Interviewer: The target is a polymerase nucleotidyl transferase domain-containing protein from Candidatus Lokiarchaeota, possibly just one domain of it. The binder is a nanobody of 122 residues, numbered sequentially rather than by an antibody scheme.

The target sequence: MIKNNKKYLKRINNNIKKILPEAQTFLFGSILENKLVAGSDIDILIIAKVPKSQMERAGIIVKIEKAAKLPYVHPFDFHLLTQEEFEDWNDIYKIKIKKIEEYLNYE

The starting nanobody: QVQLQESGGGLVQAGGSLRLSCAASGTTSNIKAMGWYRQAPGKERELVAGILMVGATIYADSVKGRFTISRDNAKNTVYLQMNSLKPEDTAVYYCAVHRRDPDDSSILETYWGQGTQVTVSS

Here is the predicted structure of the unmutated complex.
């Protein structure tokens, strides 16, 4: 899984945009610091207009996983936030993020 | 004012598990995130795990895969499940609550618990 990250990320990103057309998509965490090891999660941030219900958001994530044809066990960890929720997340934790398209344009 | 009640710390052997809990009371409207920080002697306080009220989580790299943060929606309570503990995890663990001022949303306030000692013996 980890060794083909960019192939999977491209497929994931394309399917996120189909399901959530106005979504902004980013990576964060160890993938940006080149610290991935076996068993590491690949953190994907999705900023979109989404329901408040966590059950409904979990359903959207499952739809993305199925559309991207991810295996049952995969390292991708999806974080689905509204713009307002992202502002709280960023103000509190100040985490470095990178657009998935930008990550894919290198190597 | 937010009051925080932490529990669950203690002494455990390496490889063991502990579960921390933190209940928030008082003025709990507009809480945006809850979390756990830790401070070992001679070191700065560092984030261990955080959870937005909408459920999104973040972890320090050193605990990822071993620790799990969760919350109880009904009780304003956050939990930290700590598995595969190492001596390096020895620290005072502090619950934190991050709240925006209802009159000025640009003001972010952080409230701290008293701390609970976690000691991991080899």
């Amino acid at each position: 899984m980890i060794k083909n990250n960019k192939k999977y990320l491209k497929r994931i990103n394309n399917n996120i945009k189909k399901i959530l057309p106005e979504a902004q998509t980013f990576l964060f965490g160890s993938i940006l610091e080149n610290k991935l090891v076996a068993g590491s999660d690949i953190d994907i941030l999705i900023i979109a207009k989404v329901p408040k219900s966590q059950m409904e958001r979990a359903g959207i994530i499952v739809k993305i996983e199925k559309a991207a044809k991810l295996p049952y066990v995969h390292p991708f960890d999806f974080h689905l936030l509204t713009q307002e929720e992202f502002e709280d997340w960023n103000d509190i934790y100040k985490i470095k993020i990178k657009k998935i398209e930008e990550y894919l344009n290198y190597e | 004012q937010v009051q925080l009640q932490e529990s669950g710390g203690g002494l455990v052997q390496a490889g063991g598990s502990l579960r921390l809990s933190c209940a928030a009371s008082g003025t709990t409207s507009n809480i945006k995130a809850m979390g756990w920080y830790r401070q070992a002697p001679g070191k700065e306080r560092e984030l261990v795990a955080g959870i937005l009220m909408v459920g999104a989580t973040i972890y320090a790299d050193s605990v990822k895969g071993r620790f799990t943060i969760s919350r109880d929606n009904a009780k304003n309570t956050v939990y930290l499940q700590m598995n595969s503990l190492k001596p390096e995890d020895t620290a005072v663990y502090y619950c934190a609550v991050h709240r925006r001022d209802p009159d000025d949303s640009s003001i972010l306030e952080t409230y701290w618990g008293q701390g609970t000692q976690v000691t991991v013996s080899s």

What does the site look like?

Designer: It is mostly helical. The target's acidic E85, E87, D88 and D91 lie alongside its hydrophobic W89, I92 and Y93, with H79 and L81 on a neighboring strand and Q54 on another helix. All structures and binding outcomes here are computed predictions, not measurements.

Interviewer: Each round makes replacements in the parent sequence, the best nanobody so far. Take K32N, G50L, L52R and L108K: good idea or bad idea for binding?

Designer: Bad idea; predicted binding drops sharply, and no reliable pose emerges. In the parent, CDR1's K32 rests on target D88, while CDR2's G50 grazes Y93. Two leucines make hydrophobic contacts: L52 in CDR2 with target L81 and W89, and L108 in CDR3 with target D91 and I92. Charging both may be costly, but the four effects can't be separated.

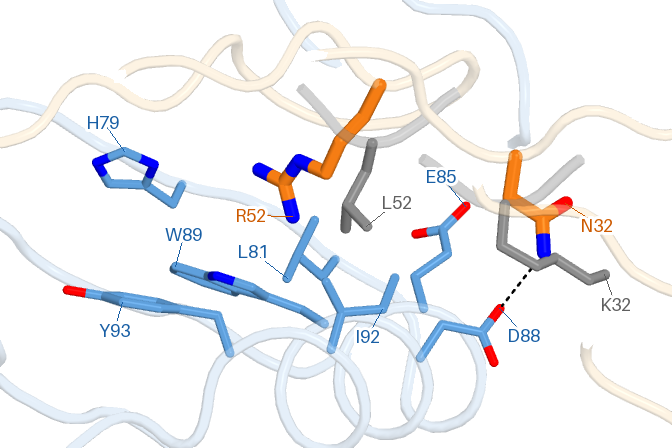
L52R and K32N near target L81, D88 and W89, with old side chains gray, new ones orange and target residues blue. Each close-up shows one of several predicted models, with close polar atoms joined by dashes; the description keeps to bonds found in a majority of the models.

Interviewer: How does the variant with I51L, L52R, G55D and T57D stack up against the parent?

Designer: Behind it in predicted binding. All four are in CDR2. Arginine 52 keeps target W89 and trades L81 for Y93. Positions 51 and 55 still only brush target Y93 and Q54, and 57 loses its faint touch on H79. The binder's K32 gains a salt bridge to target D88, but two new aspartates may suit this acidic surface poorly.

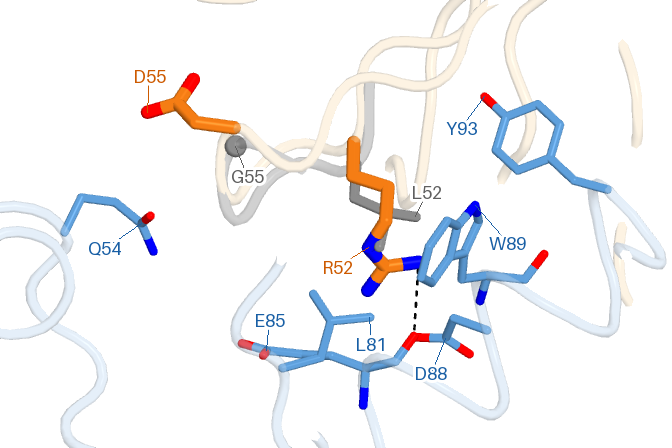
L52R and G55D with target Q54, L81, W89 and Y93.

Interviewer: Tell me whether H98S with L108F raises, lowers or preserves binding.

Designer: Lowers it, in the prediction. CDR3's H98 lies against target I92; serine keeps that contact and adds a hydrogen bond to D91. Phenylalanine 108 shifts from target I92 toward D88. New hydrogen bonds form elsewhere, but the binder's R100 loses its salt bridge to target D91. Those losses may outweigh the gains.

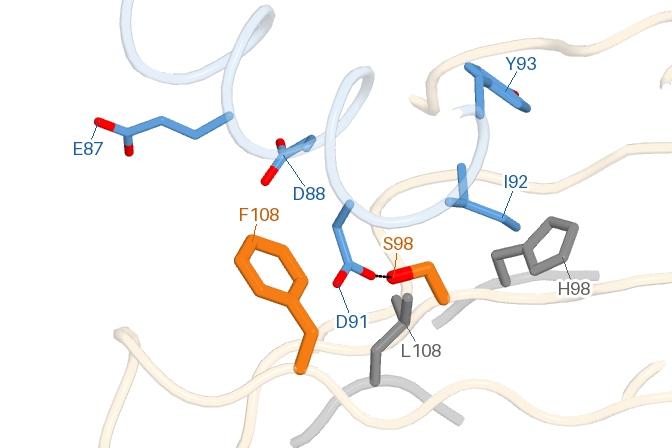
L108F and H98S beside target D88, D91 and I92.

Interviewer: T28I, V54P, A56P and D103Y: a good idea?

Designer: Neither good nor bad. Predicted binding holds steady. In CDR2, proline 54 keeps valine's contact with target E85 but loses the backbone hydrogen bond to Q54, while proline 56 settles more firmly on target L81. Positions 28 in CDR1 and 103 in CDR3 make no lasting contact before or after.

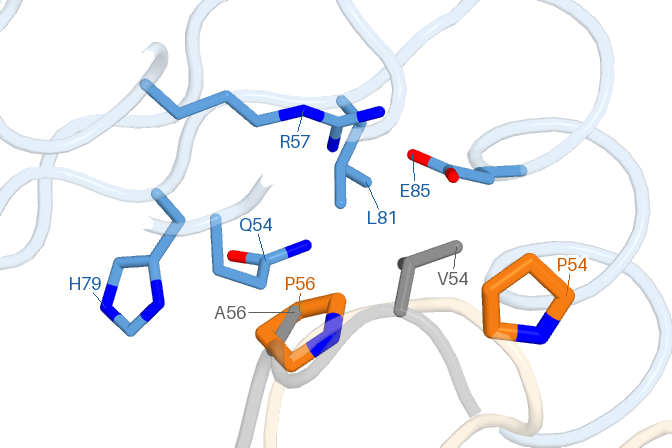
V54P and A56P near target Q54, L81 and E85.

Interviewer: How does V54Y with R100K compare?

Designer: Roughly level on predicted binding. Tyrosine 54 retains valine's contacts and adds a hydrogen bond to target D88. In CDR3, lysine keeps arginine's salt bridges to target D88 and D91, so either positive side chain seems to serve. The additions bring no clear benefit.

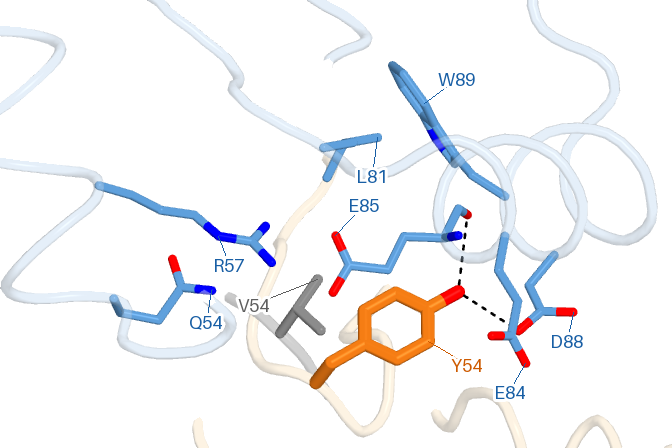
V54Y beside target Q54, E85 and D88.

Interviewer: Do V54I and H98V raise, lower or preserve binding?

Designer: They lower it, as modelled. Isoleucine 54 still meets target Q54 and E85, valine 98 still meets I92, and CDR1 even gains contacts. The contacts don't explain this drop.

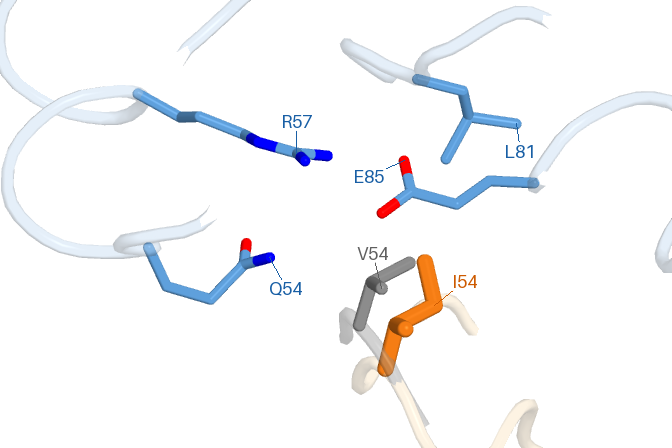
V54I with target Q54, L81 and E85.

Interviewer: Good idea or bad: L52M, G55N, R100S and L108W?

Designer: Neither, really; computed binding is about the same. Serine 100 gives up both salt bridges, and asparagine 55 only skims target Q54. Flexible methionine 52 leaves target L81 but spans D88, W89 and I92, and tryptophan 108 adds D88 to leucine's contacts. Broader packing may offset the lost charge pairs.

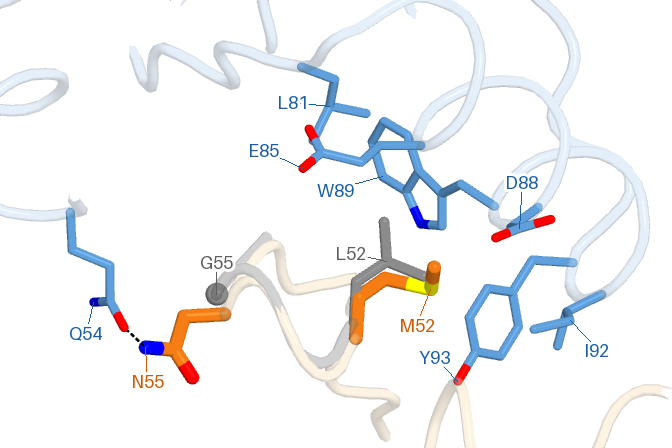
L52M and G55N near target Q54, D88, W89 and I92.

Interviewer: Where does G50R with G55F stand against the parent?

Designer: Far behind in predicted binding, with no dependable pose. These CDR2 glycines lie just within reach of target Y93 and Q54, respectively. Large side chains could crowd the interface or strain the loop, and either might be responsible.

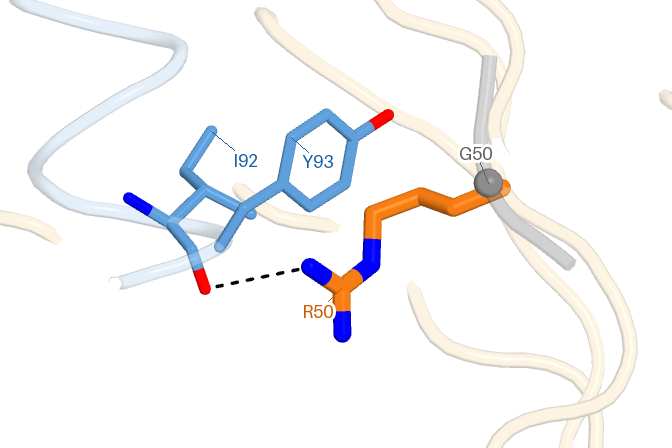
G50R beside target I92 and Y93.

Interviewer: What do V54Y, H98L, R100Y and L108Y do to binding?

Designer: They lower it greatly in the prediction, and the pose becomes uncertain. Tyrosine 54 is tolerated alongside R100K, so suspicion falls on CDR3. Its contacts with target D88, D91 and I92 all depend on replaced residues, and it loses a positive charge.

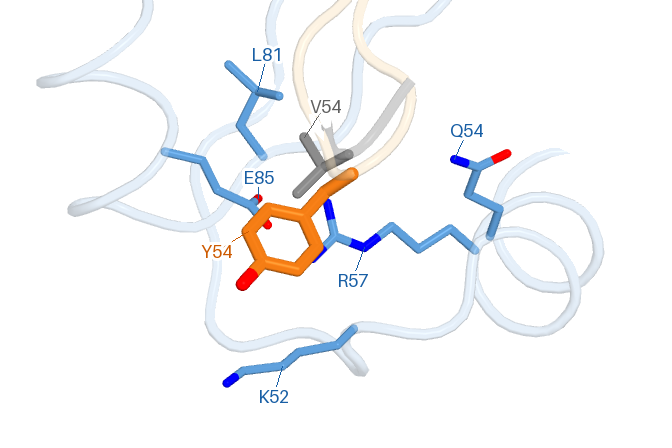
V54Y near target Q54, R57 and E85.

Interviewer: Is G50Y with R100H a good idea?

Designer: A bad one; predicted binding plunges, leaving no convincing pose. Tyrosine adds bulk where glycine sits near target Y93. Histidine is shorter than arginine and mostly neutral, so it is probably a poor partner for target D88 and D91.

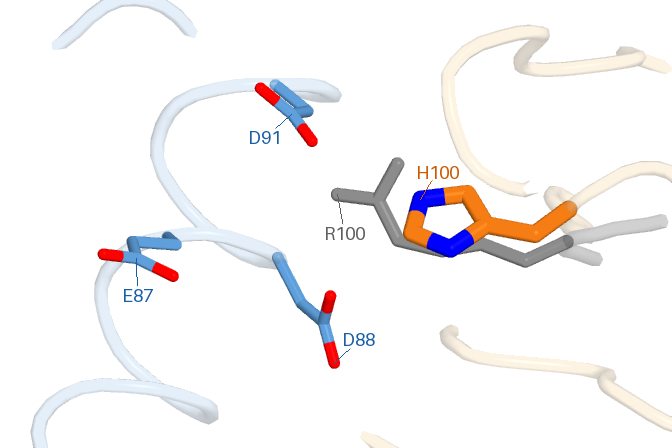
R100H with target E87, D88 and D91.

Interviewer: How does L52Q with R100D stack up?

Designer: Far behind, by prediction, and without a trustworthy pose. Glutamine puts a polar group where leucine meets target L81 and W89. Aspartate puts a negative charge where arginine pairs with target D88 and D91, so attraction plausibly turns into repulsion.

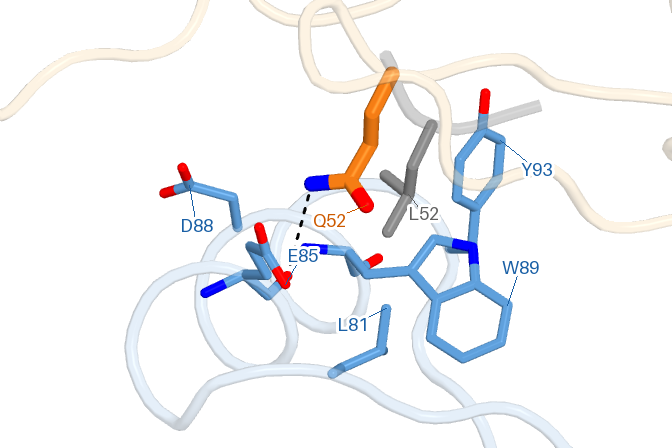
L52Q beside target L81, W89 and Y93.

Interviewer: Do V54P, T57Q, I58V and E109Y raise, lower or preserve binding?

Designer: They raise predicted binding, and this becomes the parent sequence. The contacts don't show why. In CDR2, proline 54 loses its hydrogen bond and target E85, position 57 shifts its light touch from target H79 to W89, and valine 58 keeps target Y93 but drops I95. CDR3's position 109 has no stable contact either way, though removing its negative charge might help near an acidic target.

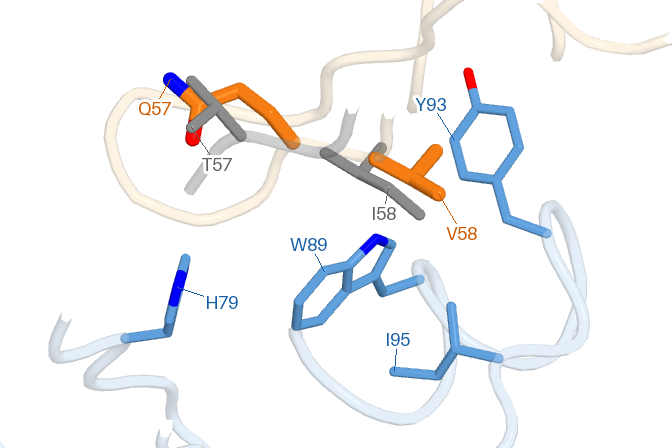
I58V and T57Q near target H79, W89, Y93 and I95.

Interviewer: On that parent, are L52F, A56I, Q57T and H98T a good idea?

Designer: No, predicted binding falls steeply. The binder's L52 now lies on target D88, W89 and Y93; phenylalanine trades Y93 for E85. Isoleucine 56 extends from target L81 to H79 and W89, threonine 57 loses touch, and threonine 98 keeps target I92. Extra bulk may seat CDR2 less well despite the added contacts.

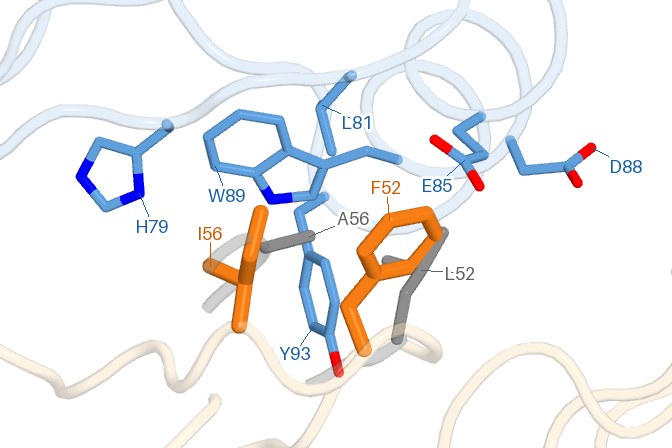
L52F and A56I with target H79, L81, W89 and Y93.

Interviewer: How does P54V with A56P compare with the parent?

Designer: Ahead of it in predicted binding, so both are carried forward. Restored valine 54 rests on target E85, whereas proline only grazes Q54. Position 56 moves from target L81 to W89. Proline rings often stack well on aromatics and can stiffen a loop, but the credit belongs to the pair.

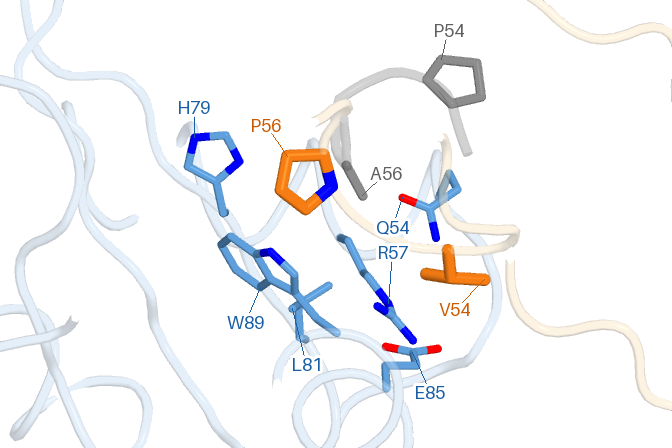
P54V and A56P near target L81, E85 and W89, with the old binder laid onto the new pose.

Interviewer: And K32H, V54T, P56G and H98Q: do they raise, lower or preserve binding?

Designer: They lower it drastically, as computed, with no credible pose. The original residues touch target D88, E85, W89 and I92, respectively. Glycine removes the proline ring and loosens CDR2, and histidine 32 gives up most of a positive charge beside an acid. Either could contribute.

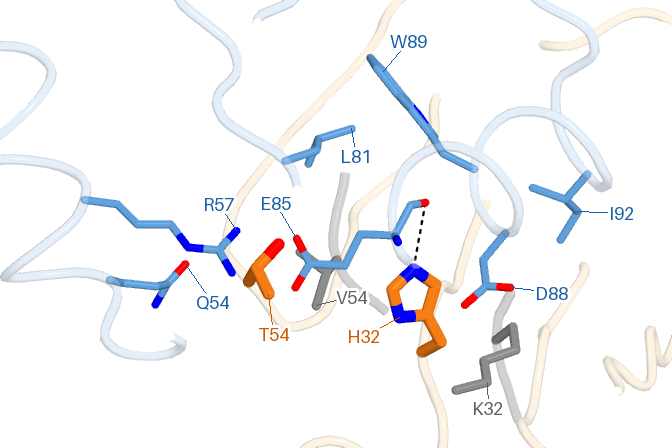
K32H and V54T near target E85, D88 and W89.

Interviewer: V54P, P56A, V58T and D103Y: good idea or bad?

Designer: Bad; predicted binding drops. Proline 54 keeps target E85 and gains a backbone hydrogen bond to Q54, threonine 58 adds target W89 to Y93, and position 103 stays clear. However, alanine 56 leaves target W89, and the binder's L52 loses target Y93. Those lost aromatic contacts may matter more.

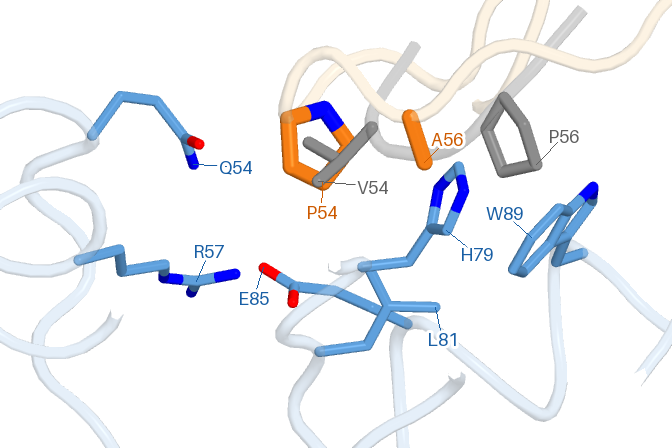
V54P and P56A with target Q54, L81, E85 and W89.

Interviewer: How does V54P with G55E stack up?

Designer: Behind the parent in predicted binding. Proline 54 moves from target E85 to Q54, and position 55 shifts its slight contact from target L81 to Q54. The binder's P56 and V58 gain packing, but glutamate adds negative charge and removes glycine's backbone freedom, which may cost more.

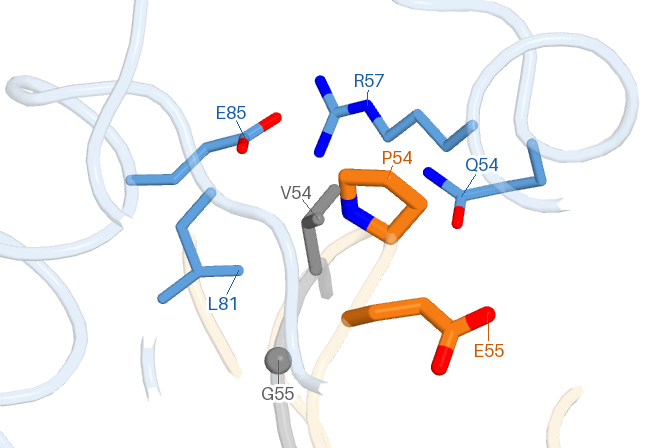
V54P and G55E beside target Q54, L81 and E85.

Interviewer: What is the effect of G50R with P56T?

Designer: It lowers predicted binding severely, and no firm pose appears. Threonine removes the proline ring from target W89, and arginine adds bulk near Y93. Every variant that enlarges position 50 loses its pose, suggesting little room there, though none changes it alone.

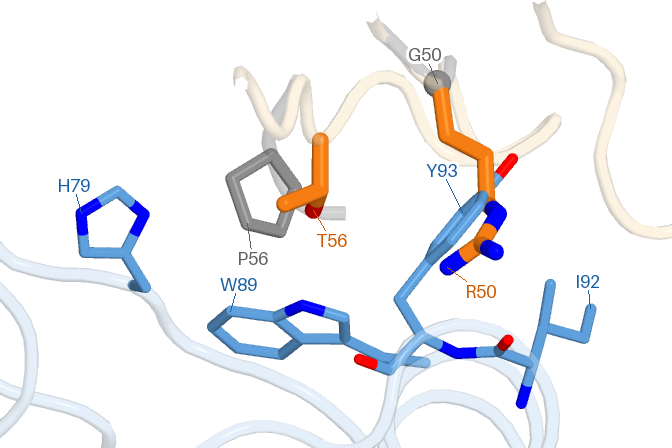
P56T and G50R near target W89, I92 and Y93, with the variant laid onto the earlier design's pose.

Interviewer: H98Y with R100Y: good idea or bad?

Designer: Bad; modelled binding falls heavily, with no reliable pose. The parent's R100 bridges to target D88 and D91 and hydrogen-bonds to the E87 backbone, while H98 sits on target I92. Two tyrosines remove the charge and may overcrowd this stretch.

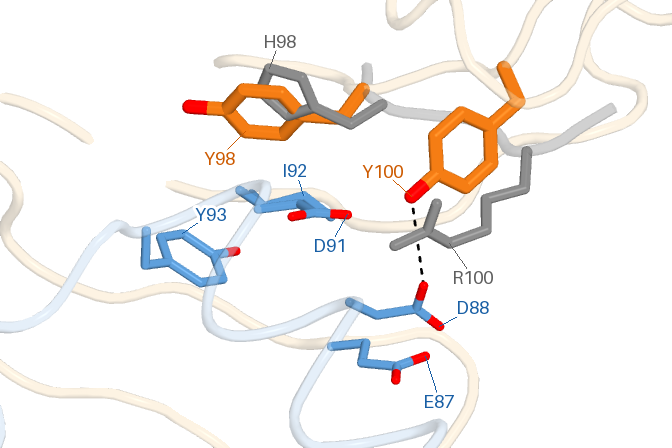
R100Y and H98Y with target E87, D88, D91 and I92.

Interviewer: Which design is best overall?

Designer: The one carrying A56P, T57Q, I58V and E109Y. Its predicted binding is far better than the start's, with moderate confidence in the modelled interface.

Its sequence: QVQLQESGGGLVQAGGSLRLSCAASGTTSNIKAMGWYRQAPGKERELVAGILMVGPQVYADSVKGRFTISRDNAKNTVYLQMNSLKPEDTAVYYCAVHRRDPDDSSILYTYWGQGTQVTVSS

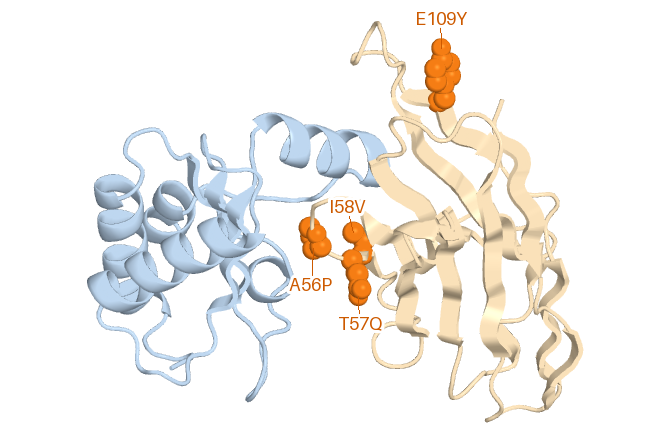
The whole final complex, with the target pale blue, the binder pale orange and side chains that differ from the start as orange spheres.

Interviewer: So what does this target want from a binder?

Designer: The predictions favor modest hydrophobic side chains over its W89, I92 and Y93. The binder's L52 and P56 meet W89; its A33, L47, L52 and V58 gather around Y93; and its H98 and L108 cover I92. Methionine is tolerated at 52 in one combination. Valine suits position 54, against target E85, though other residues can fit there.

They also favor positive charge facing target D88 and D91, from K32 and from arginine or lysine at 100, although serine at 100 holds level alongside broader packing.

They disfavor enlarging G50, putting arginine, glutamine or phenylalanine at 52, adding acids at 55 or 100, placing aromatics at 100, and replacing H98. Since replacements always come in groups, each of these is an inference, and extra contacts alone do not guarantee better predicted binding.